User: The target is the YgjP-like metallopeptidase domain-containing protein.

Target sequence: MLNAVTKKSIAYWDDADDLRWAVRHWASKINVNLAEIHLRLMTQKWASISTRGRLTLNTELLEVPRHLGEYVIVHELVHLLVPNHGKVFKSFMSAYMPDWEVCDDALKDYVAIAR

Starting minibinder: NEEPDVEYTPDNAGAGDNDEEALRVLRRRLRRMGNLSFARILAPIFSPFAKQGSEIAKEILKVLLDLVAEFEAQQ

This is the structural model for those sequences.
Amino acid sequence: MLNAVTKKSIAYWDDADDLRWAVRHWASKINVNLAEIHLRLMTQKWASISTRGRLTLNTELLEVPRHLGEYVIVHELVHLLVPNHGKVFKSFMSAYMPDWEVCDDALKDYVAIAR
Amino acid sequence: NEEPDVEYTPDNAGAGDNDEEALRVLRRRLRRMGNLSFARILAPIFSPFAKQGSEIAKEILKVLLDLVAEFEAQQ
Repeated sequence: MLNAVTKKSIAYWDDADDLRWAVRHWASKINVNLAEIHLRLMTQKWASISTRGRLTLNTELLEVPRHLGEYVIVHELVHLLVPNHGKVFKSFMSAYMPDWEVCDDALKDYVAIAR
Repeated sequence: NEEPDVEYTPDNAGAGDNDEEALRVLRRRLRRMGNLSFARILAPIFSPFAKQGSEIAKEILKVLLDLVAEFEAQQ
């Protein structure tokens, strides 16, 4: 029997630097530039990004499984190219993260602070 | 350029779906990058989807190809 069961684990973030590293990794893969990366405790949202490349991530993402946090990161970075959630946005998400819709649904089981 | 902040929220309800605007904005933002690295990265990503019949992938590729031609005409 292969070690599929022993390889199936839910990875989490080590610390805030781990989040910053993942942001830079994904920005490189998507080929977008960030001006600033901020980590803050936020209410009612997981992240925000400005068109000038100011990304703010909720520190509560550290308590969320790693893959779901990466979904949030990719979601915001794609907005540097695509300004809405139509078919263009969905095509970009599917290209970079084929399971993004599953991630979006799973993220609903987590509540960003102040709820 | 003064675009509103984009943010992720739990439900994402009410986000706009205007694909023509998204393509226009995509073209503008890629043009602002000032080089063709986006074509080397994005064209291989969307080409398989376009070959499988995705109309939006074809529109994305059209944006990329038009920008390549535009950039090369300026050389």

All structures and binding outcomes here are computational predictions, and none has been measured.

In round one, the binder takes isoleucine in place of Tyr8, leucine in place of Gly16 and serine in place of Ala22. Is it a stronger binder than the starting design?

Expert: No, it is predicted to be much weaker. Ile8, on the binder's strand, pairs with the backbone of target Ile49, and Ser22 hydrogen-bonds to target Asn84, while binder Asn18 loses its bond there. The contacts don't explain so large a drop. The starting design remains the reference.

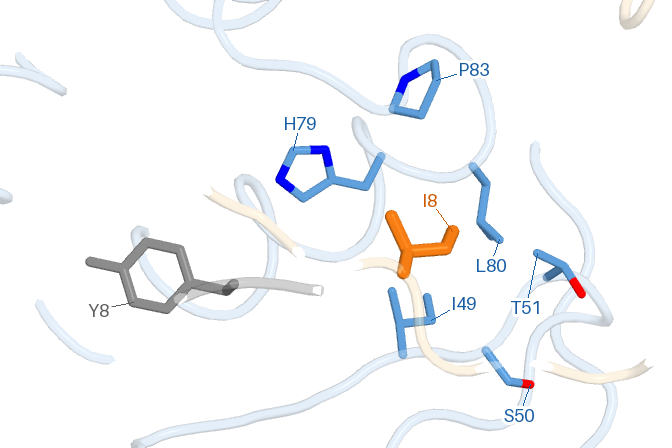
Isoleucine in place of Tyr8 near target Ile49 and His79, with the old side chain gray, the new one orange and target residues blue. Only one of the repeated predictions is pictured each time, with dashes for its possible hydrogen bonds; the text counts only contacts that most of the models share.

User: Would leucine in place of both Tyr8 and Ala22, with tyrosine in place of Ile56, keep, gain or lose binding?

Expert: It is likely to lose a great deal. No reliable pose emerges, so any explanation is tentative. Ala22 and Ile56 both rest against target Val88 in the reference, and larger side chains may not fit there.

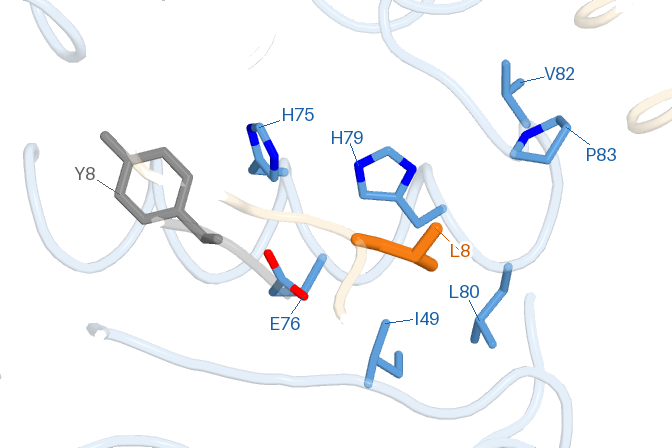
Leucine in place of Tyr8, overlaid on the reference pose near target Ile49 and His79.

User: Tighter or looser after glutamate in place of Asp5, glycine in place of Arg29 and tryptophan in place of Phe38?

Expert: Much looser, by prediction. Glu5 gains a salt bridge to target Arg52, but Gly29 gives up arginine's packing and backbone hydrogen bonds along target residues His79 to Leu81. Glycine may also destabilize the binder's first helix.

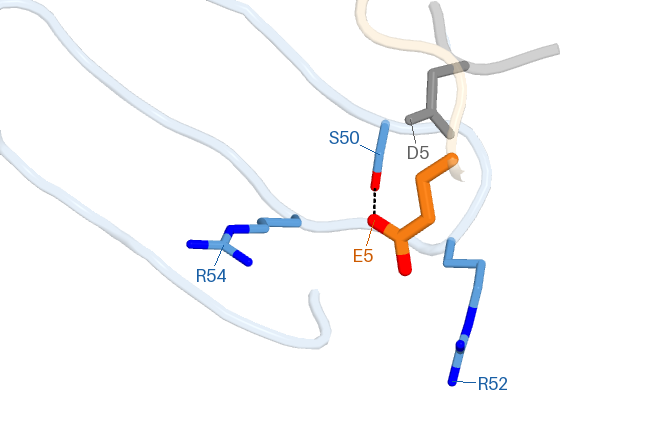
Glutamate in place of Asp5, beside target Ser50 and Arg52.

User: With tyrosine in place of Asp5, methionine in place of Pro10, leucine in place of Ala15 and glutamate in place of Asp17, would the binder lose grip?

Expert: No, its predicted grip tightens, and this becomes the reference. All four sit in loops. Pro10 had no stable contact, whereas Met10 lies against target Tyr71, Val72, His75 and Glu76. Leu15 reaches target Asn84, and Tyr5 extends to target Arg52. Burying more surface plausibly helps, though no substitution can be credited alone.

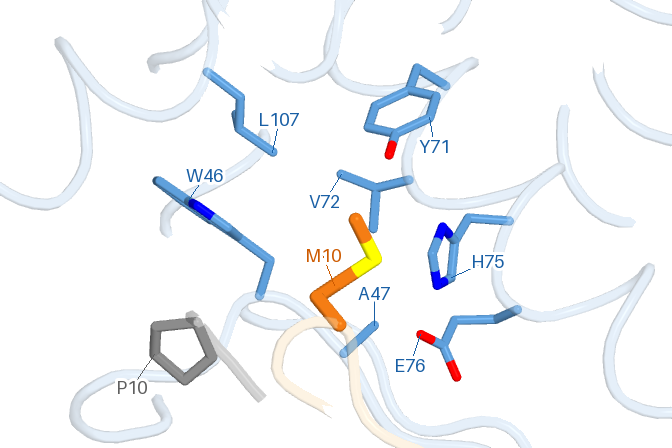
Methionine in place of Pro10, among target Tyr71, Val72, His75 and Glu76.

User: Is a variant with lysine in place of Glu7, valine in place of Ile45 and phenylalanine in place of Ile60 stronger than the reference?

Expert: No, it is computed to be far weaker, and the pose shifts. Lys7 leaves target Ser48, Val45 loses target Tyr96, and Phe60 loses target Val88. A positive charge at position 7 may be unwelcome near target Lys45.

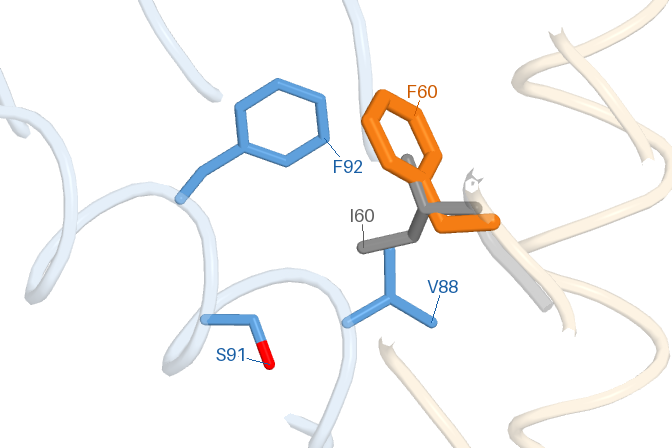
Phenylalanine in place of Ile60, near target Val88 and Phe92.

User: What is expected from phenylalanine in place of Tyr8, leucine in place of Met10, isoleucine in place of Leu26 and valine in place of Ile56?

Expert: Binding is likely to fall. In this reference, Tyr8 pairs with the backbone of target Ile49 and rests on target His79 and Pro83. Phe8 loses those contacts, and Leu10 leaves methionine's site. Even conservative substitutions seem able to dislodge this segment.

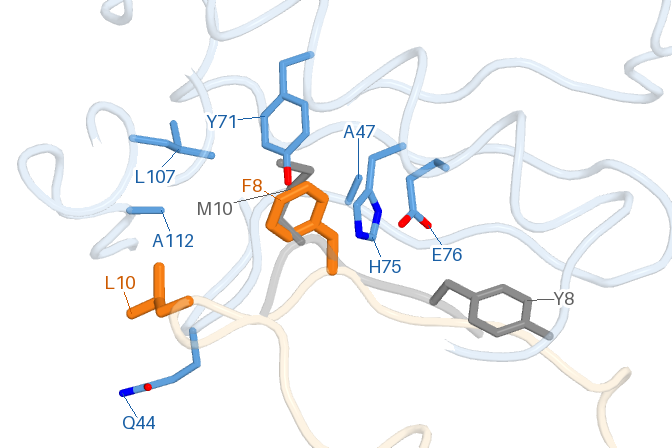
Phenylalanine in place of Tyr8 and leucine in place of Met10, near target Ala47 and Glu76.

User: Tighter or looser with phenylalanine in place of both Leu15 and Leu26, and leucine in place of Phe46?

Expert: Looser, in the prediction. Phe26 keeps leucine's partners, but Phe15 only grazes target Asn84. On the second helix, Leu46 hardly reaches target Ser91, Phe92 and Ala95, a patch that the larger ring probably covers better.

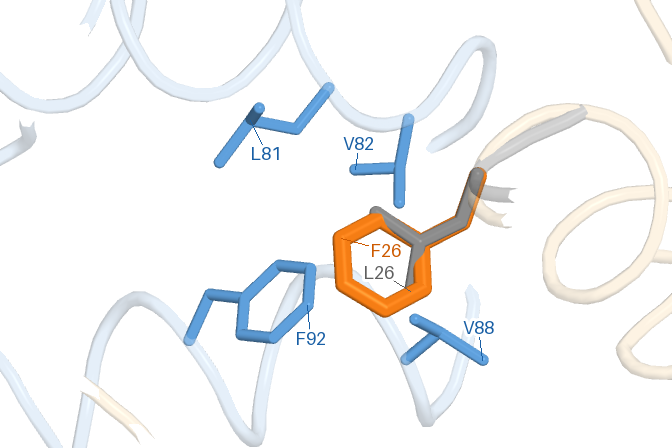
Phenylalanine in place of Leu26, beside target Leu81 and Phe92.

User: Would aspartate in place of both Tyr5 and Glu17, with arginine in place of Ile41, loosen the grip?

Expert: No, the modelled grip stays about the same, so the reference stands. Asp5 trades packing on target Ser50 for a hydrogen bond to target Thr51, Asp17 still touches target Gly86, and Arg41 mostly leaves target Asn31. These positions appear fairly tolerant.

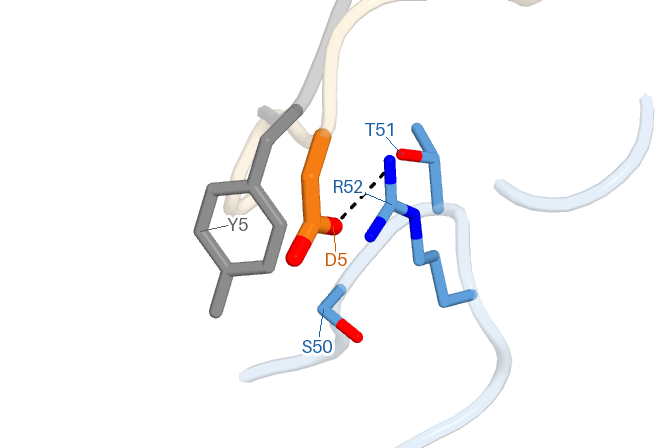
Aspartate in place of Tyr5, beside target Ser50, Thr51 and Arg52.

User: Does asparagine in place of Asp11, aspartate in place of Asn18 and arginine in place of Pro44 make a stronger binder?

Expert: Yes, stronger by prediction, and it becomes the reference. The direct contacts explain little: Asn11 only brushes the target, Asp18 keeps the backbone hydrogen bond to target Asn84, and Arg44 has no lasting contact. Removing proline may steady the second helix, where Phe38 now meets target Asn31 and Leu81.

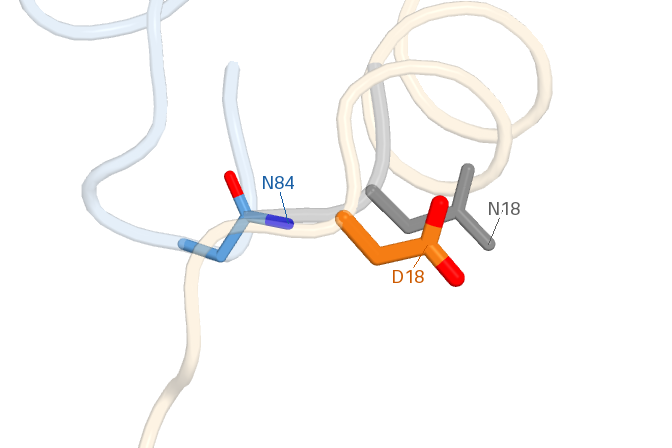
Aspartate in place of Asn18, beside target Asn84.

User: Is binding kept with aspartate in place of Tyr5, arginine in place of Asn12, glutamate in place of Phe46 and valine in place of Ile56?

Expert: It is likely to weaken, although Asp5 forms a salt bridge with target Arg52. Glu46 abandons the patch around target Phe92. Since Asp5 was tolerated earlier and Val56 keeps its partners, putting a charge at that largely nonpolar site is the leading suspect.

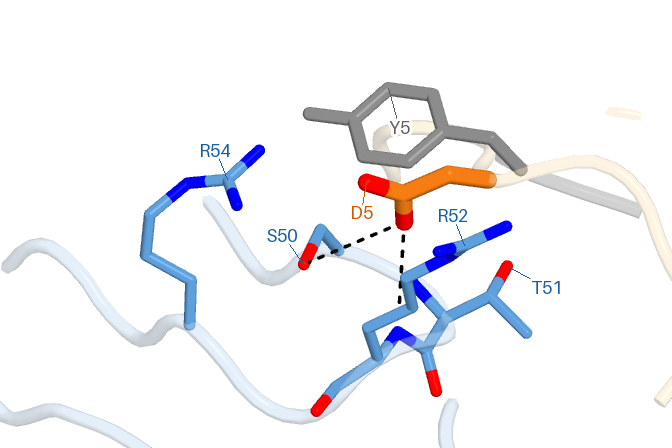
Aspartate in place of Tyr5, near target Ser50, Thr51 and Arg52.

User: Tighter or looser after serine in place of Tyr5, valine in place of Thr9 and tryptophan in place of Val25?

Expert: Looser, as modelled, with a shifted pose. Trp25 still sits on target Pro83, but Ser5 makes little contact and Val9 leaves target Lys45. Binder Pro4 and Val6 lose their backbone bonds to target Thr51, suggesting that the segment slips out of alignment.

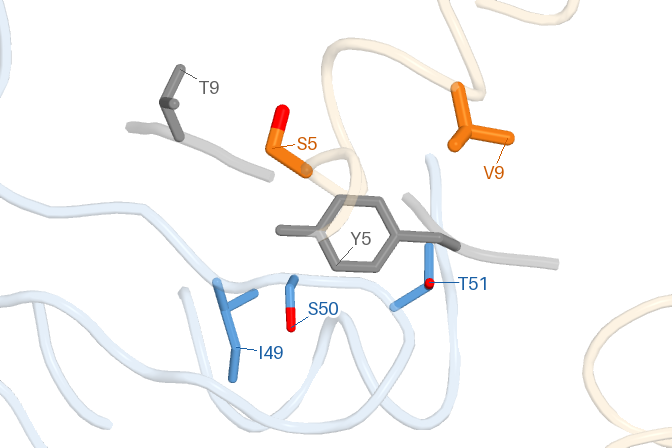
Serine in place of Tyr5 and valine in place of Thr9, with target Ile49, Ser50 and Thr51.

User: Would glutamine in place of Pro4, serine in place of Asp18 and phenylalanine in place of Arg29 cost grip?

Expert: Yes, its grip is expected to loosen. Gln4 and Ser18 still bond to the target through their backbones. Phe29 keeps target Leu81 but loses target Leu80, and its ring cannot supply arginine's hydrogen bond to the backbone of target His79.

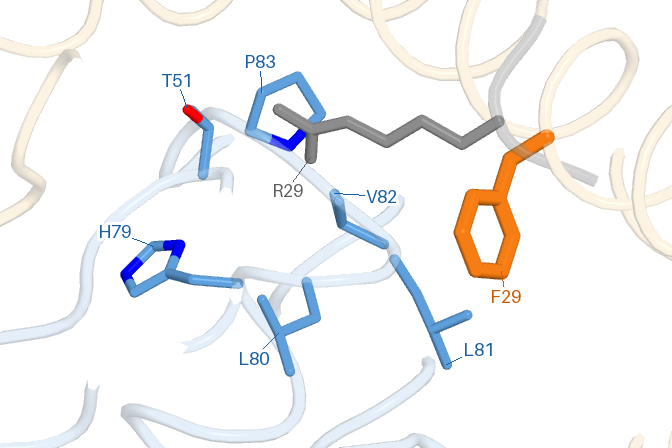
Phenylalanine in place of Arg29, near target His79, Leu80 and Leu81.

User: Is phenylalanine in place of Arg29 stronger than the reference when combined with alanine in place of Leu15 and tyrosine in place of Glu21?

Expert: No, it is predicted to be weaker. Tyr21 gains packing on target Pro83, but Ala15 largely withdraws from target Asn84 and His85. Phe29 loses the same contacts as before, which strengthens the case that arginine matters there.

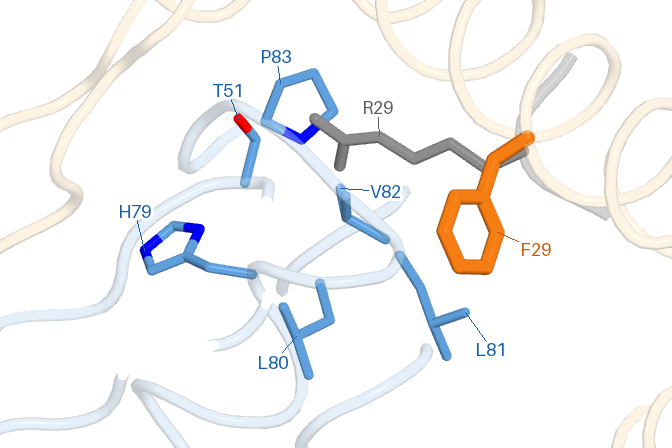
Phenylalanine in place of Arg29, with target His79, Leu81 and Pro83.

User: Keep, gain or lose with aspartate in place of both Thr9 and Glu17, tyrosine in place of Met10 and alanine in place of Leu15?

Expert: It is likely to keep about the same binding, and the reference stays. The pose shifts, Tyr10 and Ala15 have no stable contacts, and both aspartates only skim the target. The contacts don't explain the tie, but it suggests that neither Met10 nor Leu15 is indispensable.

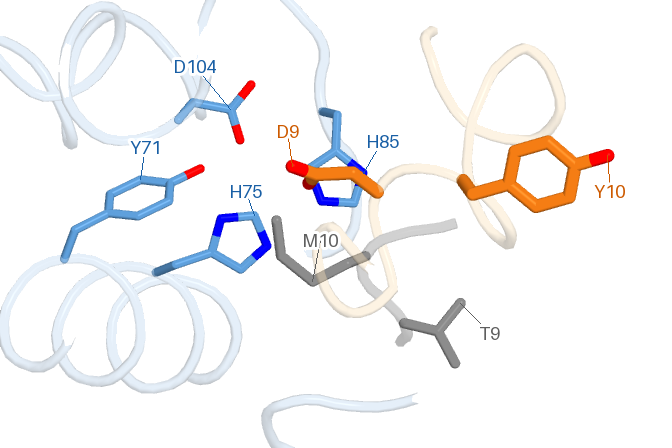
Tyrosine in place of Met10 and aspartate in place of Thr9, with target Tyr71, His75 and His85.

User: Tighter or looser with lysine in place of each of Glu7, Leu15, Ala22 and Arg29?

Expert: Far looser, by computation, and the pose moves. Lys7 loses glutamate's hydrogen bond to target Ser48, and Lys15 disengages. Lys22 adds contacts, while Lys29 bonds to the backbone of target Leu80 instead of His79. The added positive charge may suit this lysine-bearing surface poorly.

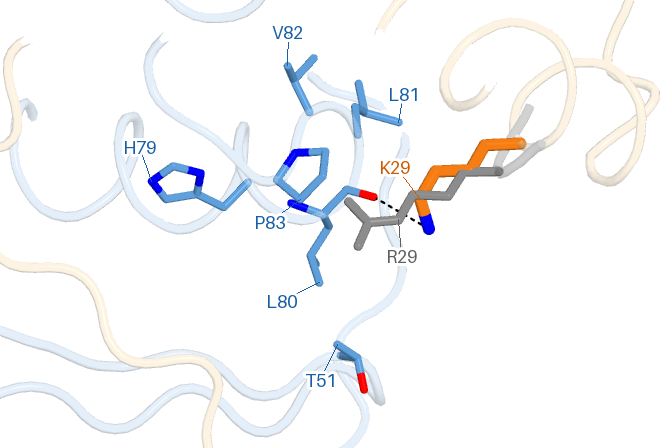
Lysine in place of Arg29, near target His79, Leu80 and Leu81.

User: Would the grip loosen with leucine in place of Tyr5, phenylalanine in place of Tyr8 and glycine in place of Asp19?

Expert: Yes, the predicted grip loosens sharply. Phe8 pairs with target Trp46 and Ala47 instead of Ile49, and binder Pro4 and Val6 lose their bonds to target Thr51, so the strand appears to slide. Gly19, on the first helix, loses aspartate's hydrogen bond to the backbone of target Lys87.

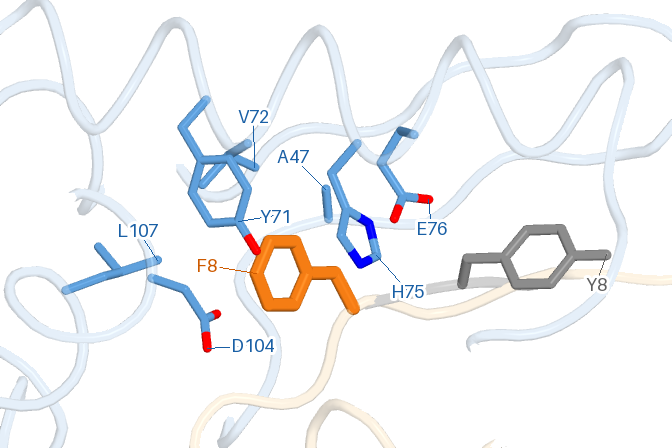
Phenylalanine in place of Tyr8, near target Ala47, Tyr71 and His75.

User: Is the binder stronger with proline in place of Asp19, methionine in place of Leu42 and valine in place of Phe46?

Expert: No, it is expected to be much weaker. Met42 still meets target Phe92, but little of Val46 reaches it, and Pro19 loses the bond to target Lys87. Two probable anchors go at once, so their effects cannot be separated.

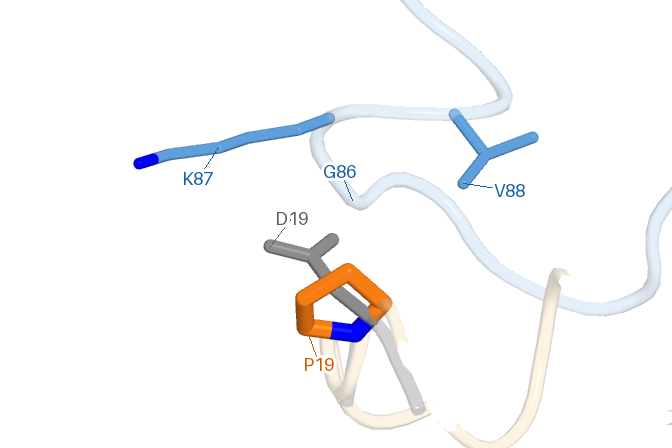
Proline in place of Asp19, beside target Gly86, Lys87 and Val88.

User: What happens to binding with aspartate in place of Thr9, tyrosine in place of Met10, glycine in place of Asn11 and glutamate in place of Leu15?

Expert: It is likely to stay about level. Asp9 forms a salt bridge with target Lys45, and Tyr10 occupies much of methionine's site while hydrogen-bonding to target Asp104. Glu15 loses most of leucine's packing, perhaps offsetting these gains. The reference is unchanged.

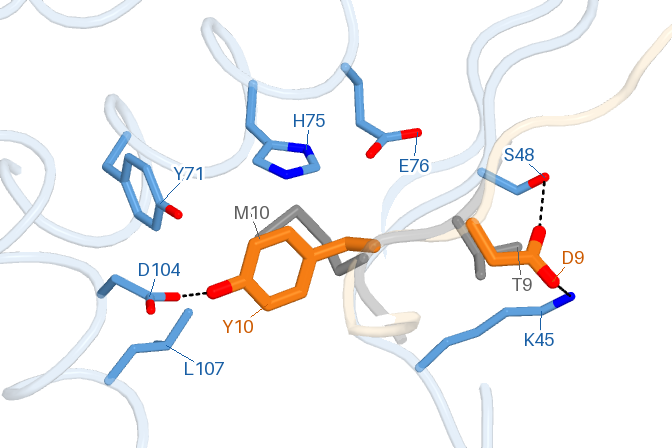
Tyrosine in place of Met10 and aspartate in place of Thr9, near target Lys45, Tyr71 and Asp104.

User: Which design is best overall, and what does this target want?

Expert: The best predicted binder comes from round nine and carries the substitutions of rounds four and nine: NEEPYVEYTMNNAGLGEDDEEALRVLRRRLRRMGNLSFARILARIFSPFAKQGSEIAKEILKVLLDLVAEFEAQQ

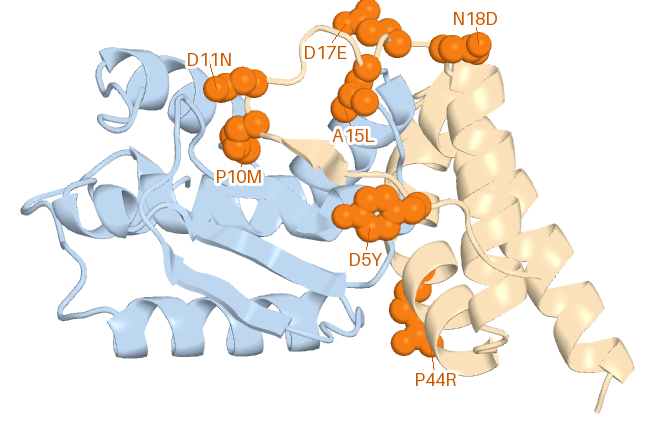
The final complex, with the target pale blue, the binder pale orange and side chains that differ from the start as orange spheres.

The predictions favor an extended binder segment whose backbone pairs with target Ile49 and Thr51, with Glu7 beside target Ser48 and Tyr8 against target His79 and Pro83. On the helices, they favor Asp19 and Arg29 for hydrogen bonds to the target's backbone. They also favor nonpolar packing around target Val88 and Phe92, from a small Ala22, aliphatic Leu26, Ile56 and Ile60, and aromatic Phe46.

Binder positions 5, 10, 15 and 17 are more forgiving, although the best design has Tyr5, Met10 and Leu15 adding packing. The predictions discourage lysine at position 7, shrinking or charging Phe46, and replacing Tyr8, Asp19, Ala22 or Arg29. Since substitutions always came in groups, each of these preferences is an inference.